Designing a minibinder against a gamma carbonic anhydrase family protein

The target is a gamma carbonic anhydrase family protein from Alphaproteobacteria: MIIEFEEKKPVIADDIFVAPTAAVIGDVSIGEGSSVWFGAVIRGDYGPIRIGSGCSIQDNVVIHVNHSSDGLVFPTIIEDDCIIGHGAVIEGCRLGKGCLIGMNAVILPKASLGEGCVVAAGSVIKTGEEIPPYSLLAGTPAIIKRTFDGPSDDLTWAVSEYRQLSVKYQSRSKIITSKRGSL

The starting binder: SDREELYALARRYGLPPEILISAKELADVDSEEEVREVLRRWPAIRDRMSEEDILRMWELAKRIYGRR

Every structure and every effect on binding described here comes from computational prediction, with no laboratory test behind it.

1. The binder's Arg3, in helix 1, forms a salt bridge with the target's Asp154. Is it true, as a colleague might suspect, that p.Arg3Asn binds more poorly than the starting design? Prediction: yes, it does. The variant cannot be placed reliably on the target. Asparagine is shorter and uncharged, so losing the salt bridge is the likely cause. The starting design remains the current lead.

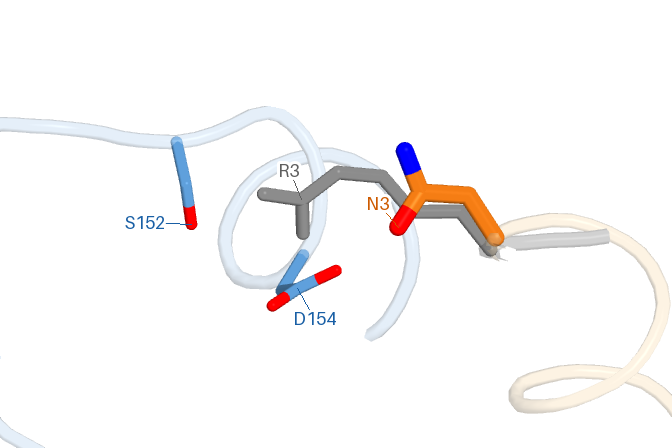
The p.Arg3Asn variant is laid onto the earlier pose near the target's Ser152 and Asp154, with the old side chain gray, the new one orange and target residues blue. The close-ups each come from a single predicted structure, whose polar contacts are dashed; the text follows the consensus of the predictions, so the two can differ.

2. The binder's Glu25, in helix 2, rests against the target's Leu136. Should we consider p.Glu25Asp a downgrade? Prediction: yes, a downgrade, and we set it aside. No dependable binding arrangement emerges. Aspartate keeps the charge but is a carbon shorter and less comfortable in a helix, so charge alone seems insufficient here.

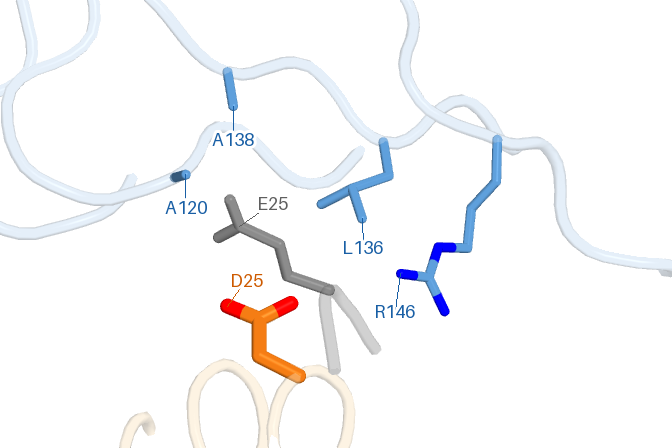
The p.Glu25Asp change is shown with the target's Ala120, Leu136, Ala138 and Arg146.

3. From a loop, the binder's Trp42 leans on the target's Ala120 and Ala121. What affinity change do we expect from p.Trp42Tyr? Prediction: an increase, making this the current lead. Tyrosine still touches Ala121 and adds a hydrogen bond to its backbone, probably a better use of this spot than a larger ring. Elsewhere, the binder's Lys24 gains a salt bridge to the target's Asp154, while the binder's Tyr7 loses a hydrogen bond to the backbone of the target's Asp153.

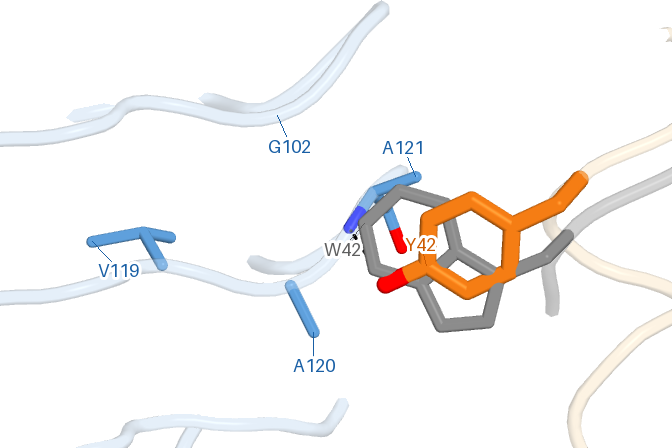
The p.Trp42Tyr change is shown with the target's Gly102, Val119, Ala120 and Ala121.

4. The binder's Pro17, early in helix 2, touches the target's Tyr162. Can p.Pro17Leu out-bind the current lead? Prediction: yes, by a wide margin, and we carry it forward. Leucine reaches the target's Ile83, Leu100 and Tyr162, and its backbone hydrogen-bonds to Tyr162. It probably fills a hydrophobic patch that proline leaves underused, and it has the backbone NH that proline lacks. The binder's Pro16, Leu20 and Arg41 also gain contacts, with the target's Glu161, Leu100 and Ala121 backbone respectively.

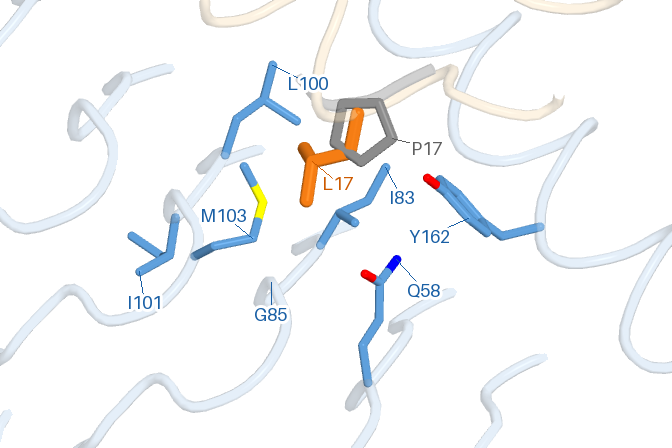
The p.Pro17Leu change is shown with target residues including Ile83, Leu100, Met103 and Tyr162.

5. One turn along helix 2, the binder's Ile21 nestles against the target's Leu100 and Val118. Say we engineer in p.Ile21Tyr: gain, loss or no real change? Prediction: a large loss, so the current lead stands. The binder's position becomes uncertain. A long ring with a polar tip probably fits badly where a compact, branched side chain sits.

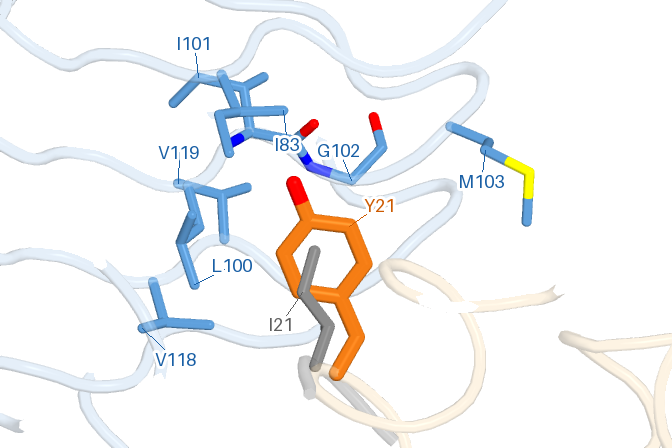
The p.Ile21Tyr change is shown with target residues including Leu100, Gly102 and Val118.

6. The binder's Ala27, also in helix 2, only grazes the target's Arg146. Could you say whether p.Ala27Asn favors binding? Prediction: no, it is strongly unfavorable, and we drop it. No trustworthy complex results. So faint a contact does not explain this; asparagine may weaken the helix or crowd the binder's own fold.

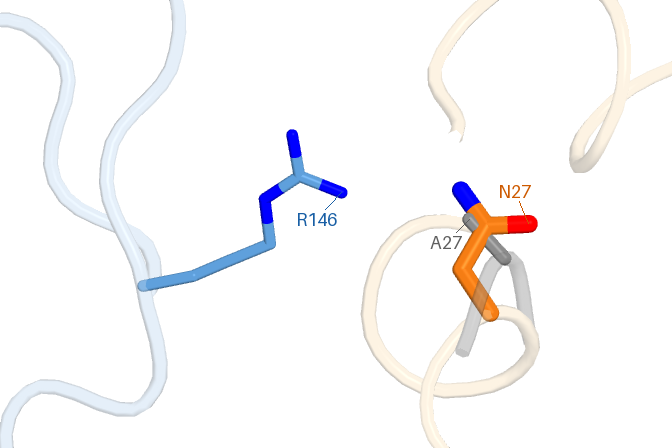
The p.Ala27Asn variant is laid onto the earlier pose beside the target's Arg146.

7. In the current lead, the binder's Glu25 lies against the target's Ala120. Would a colleague be right that p.Glu25Trp binds more poorly? Prediction: yes, far more poorly, and we keep glutamate. Yet tryptophan touches the target's Ala120, Leu136 and Ala138. The binder's Arg67 also gains a hydrogen bond to the backbone of the target's Thr147, while the binder's Tyr65 leaves the target's Phe148. These contacts do not account for the loss; perhaps the site needs glutamate's combination of reach and charge.

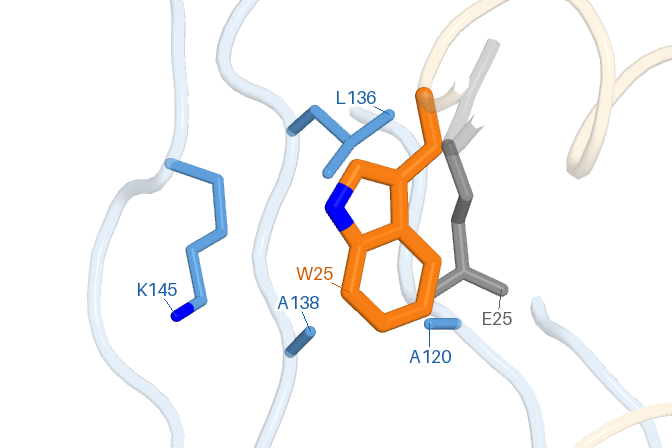
The p.Glu25Trp change is shown with the target's Ala120, Leu136, Ala138 and Lys145.

8. Return to the binder's Ile21, against the target's Leu100 and Val118. Does p.Ile21Asp count as a downgrade? Prediction: yes, a severe one, which we discard. The variant has no convincing placement. Aspartate presumably gives up the hydrophobic fit and brings a charge to a surface that cannot compensate for it.

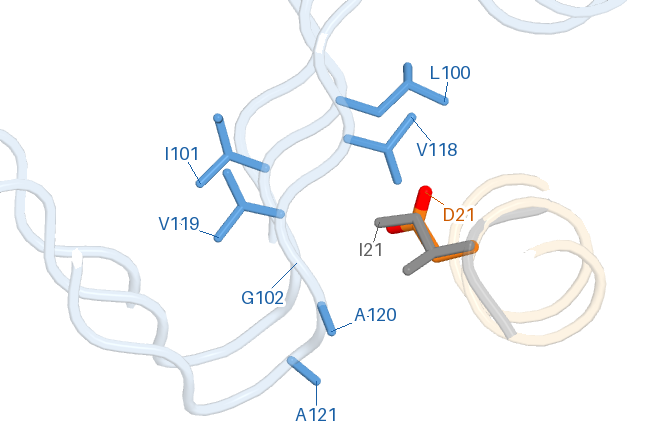
The p.Ile21Asp variant is laid onto the earlier pose near target residues including Leu100, Val118 and Ala120.

9. The binder's Leu20, in helix 2, contacts the target's Leu100, Asp154 and Trp157. What should p.Leu20Phe do to affinity? Prediction: decrease it, so leucine stays. Phenylalanine keeps Asp154 and Trp157 but trades Leu100 for the target's Ala158. The binder's Arg11 now touches Trp157, and the binder's Pro16 parts from the target's Glu161. The rigid ring seems to shift the fit around it.

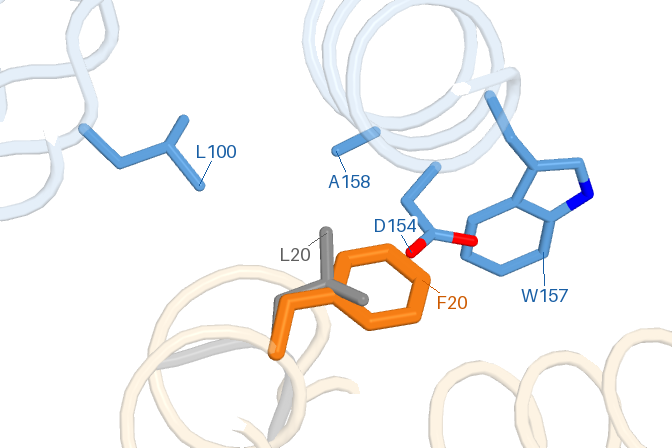
The p.Leu20Phe change is shown with the target's Leu100, Asp154, Trp157 and Ala158.

10. Consider again the binder's Ile21 and its target partners, Leu100 and Val118. Can p.Ile21Met outdo the current lead? Prediction: no, it falls far short and is left behind. Methionine keeps Val118 and reaches the target's Gly102 and Ala120, but misses Leu100; the binder's Arg11 also settles against the target's Glu161. Being hydrophobic is apparently not enough, and isoleucine's branched shape probably matters.

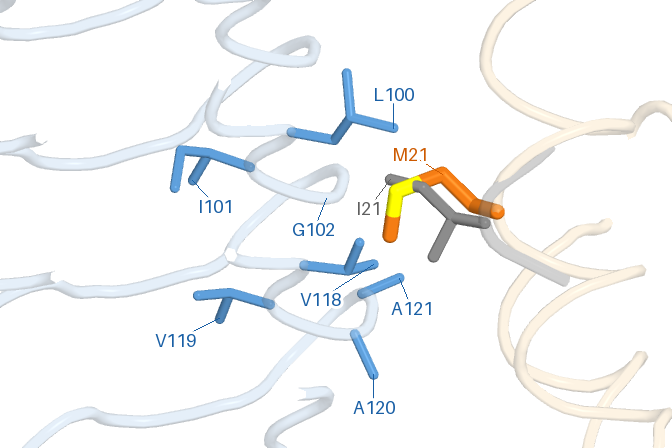
The p.Ile21Met change is shown with target residues including Leu100, Gly102, Val118 and Ala120.

11. The binder's Tyr7, in helix 1, hydrogen-bonds to the side chain and backbone of the target's Asp154 and rests on the target's Trp157. Suppose we make p.Tyr7Phe: gain, loss or neither? Prediction: no real change, and the current lead stays. Phenylalanine loses both hydrogen bonds but touches both residues, while the binder's Leu20 slips off the target's Leu100. The ring likely matters more than the hydroxyl, whose bonds may only repay the cost of leaving water.

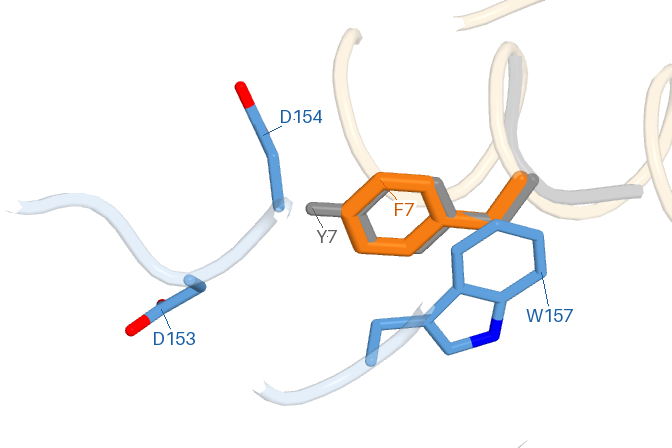
The p.Tyr7Phe change is shown with the target's Asp153, Asp154 and Trp157.

12. The binder's Asp28, in helix 2, makes a salt bridge with the target's Arg146. Would you call p.Asp28Ser favorable for binding? Prediction: it is neutral, and we retain aspartate. Serine makes no lasting contact with the target, which suggests that this salt bridge contributes little.

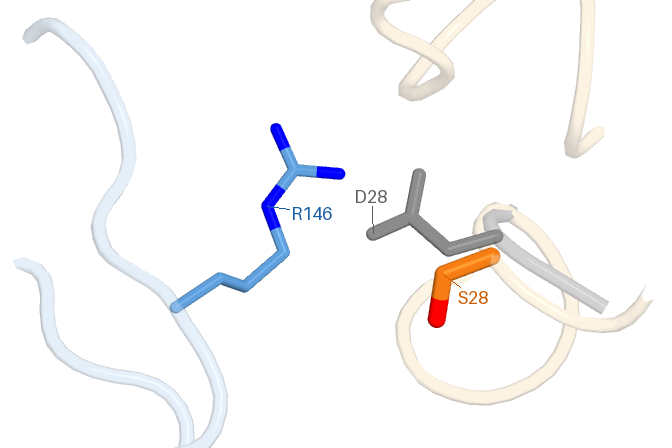
The p.Asp28Ser change is shown with the target's Arg146.

13. The binder's Glu25 touches the target's Ala120. A colleague thinks p.Glu25Arg weakens binding; do you agree? Prediction: your colleague is right, and the drop is large, so we reject it. Arginine puts positive charge near the target's Lys145. The binder's Arg41, Tyr65 and Arg67 lose contacts with the target's Ala121, Phe148 and Arg146 respectively. Repulsion probably contributes, but since aspartate and tryptophan also fare poorly, length and shape seem to count alongside charge.

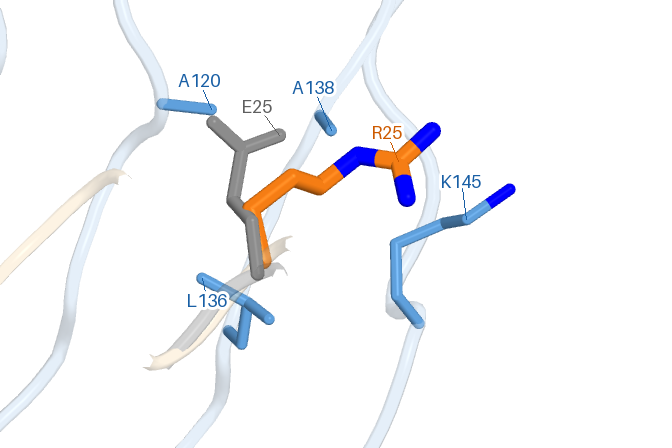
The p.Glu25Arg change is shown with the target's Ala120, Leu136, Ala138 and Lys145.

14. The binder's Ile21 still sits against the target's Leu100 and Val118. Is p.Ile21Arg a step down from the current lead? Prediction: yes, a steep one, and isoleucine stays. How this variant would dock is unresolved. Larger, acidic, flexible and basic replacements all lose heavily, pointing to a site that selects for both shape and hydrophobicity.

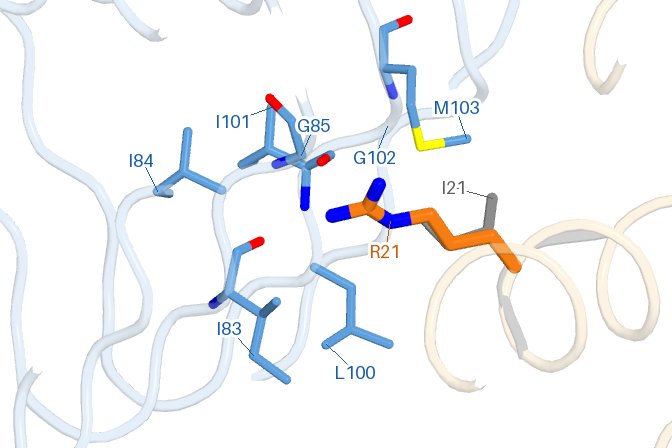
The p.Ile21Arg variant is laid onto the earlier pose near target residues including Ile83, Leu100 and Met103.

15. The binder's Lys24, in helix 2, lies along the target's Val118 and Phe148 and forms a salt bridge with the target's Asp154. How should affinity respond to p.Lys24Met? Prediction: it increases, giving a new current lead. Methionine keeps both hydrophobic contacts without the salt bridge. The binder's Leu20, Asp28 and Tyr65 even lose their links to the target's Leu100, Arg146 and Phe148 respectively. The benefit plausibly comes from covering a nonpolar surface without having to draw a charge out of water.

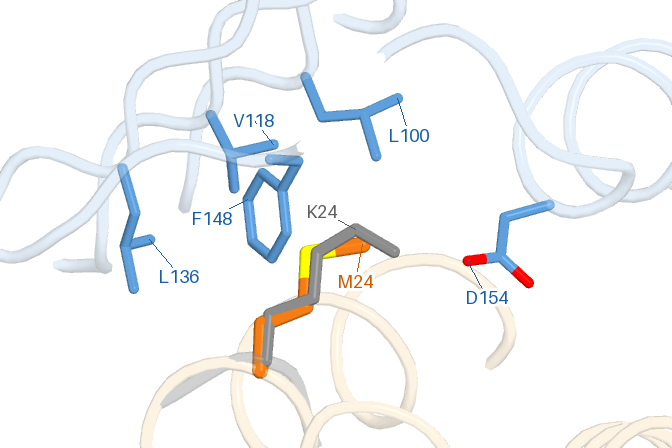
The p.Lys24Met change is shown with the target's Leu100, Val118, Leu136, Phe148 and Asp154.

16. The binder's Arg11, in helix 1, forms a salt bridge with the target's Glu161. Can p.Arg11Glu out-bind the current lead? Prediction: no, they roughly tie, and we keep arginine. Glutamate sits against the like-charged Glu161 but hydrogen-bonds to the target's Trp157. That bond may offset the repulsion, or the original pairing may be worth little.

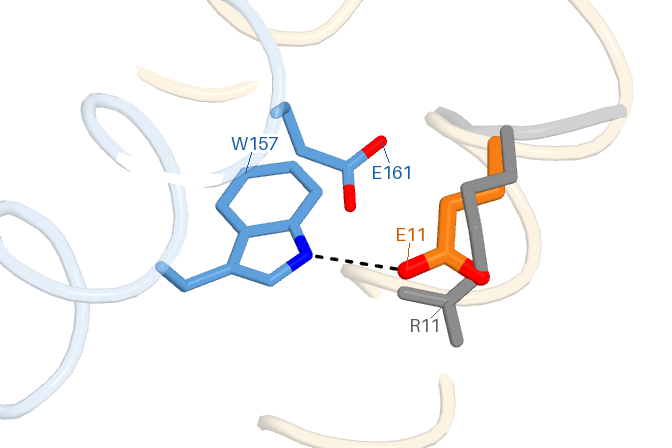
The p.Arg11Glu change is shown with the target's Trp157 and Glu161.

The best design overall is p.Pro17Leu/p.Lys24Met/p.Trp42Tyr, predicted to bind far better than the start, through a confidently modelled interface: SDREELYALARRYGLPLEILISAMELADVDSEEEVREVLRRYPAIRDRMSEEDILRMWELAKRIYGRR

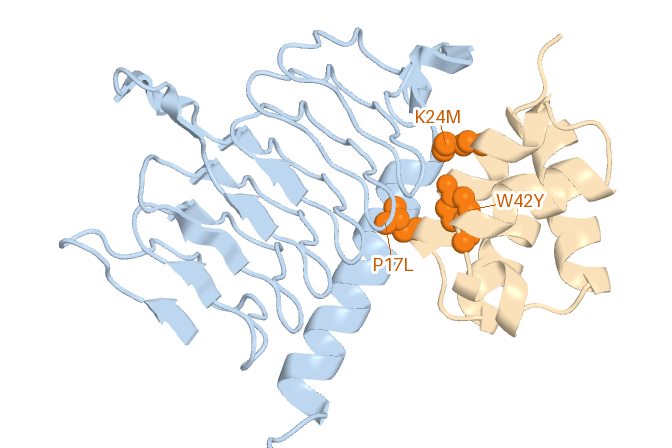
The final complex is shown with the target pale blue, the binder pale orange and the side chains that differ from the start as orange spheres.

What, then, does this target want? The predictions favor a well-fitted hydrophobic face on the binder's helix 2: Leu17 against the target's Ile83, Leu100 and Tyr162; Leu20 against its Trp157; Ile21 against its Leu100 and Val118; and Met24 against its Val118 and Phe148. Around that core, they favor the binder's Tyr42 for hydrogen bonding to the target's Ala121 backbone, and they retain the binder's Arg3, Glu25 and small Ala27. Binder position 7 accepts either tyrosine or phenylalanine beside the target's Trp157, and the salt bridges from binder positions 11 and 28 appear dispensable.

The predictions advise against aromatic bulk at binder positions 20, 21 and 25, charge or an unbranched chain at 21, a shortened or positive side chain at 25, and asparagine at 3 or 27. On this surface, they reward the fit of a side chain more than the sheer number of things it touches.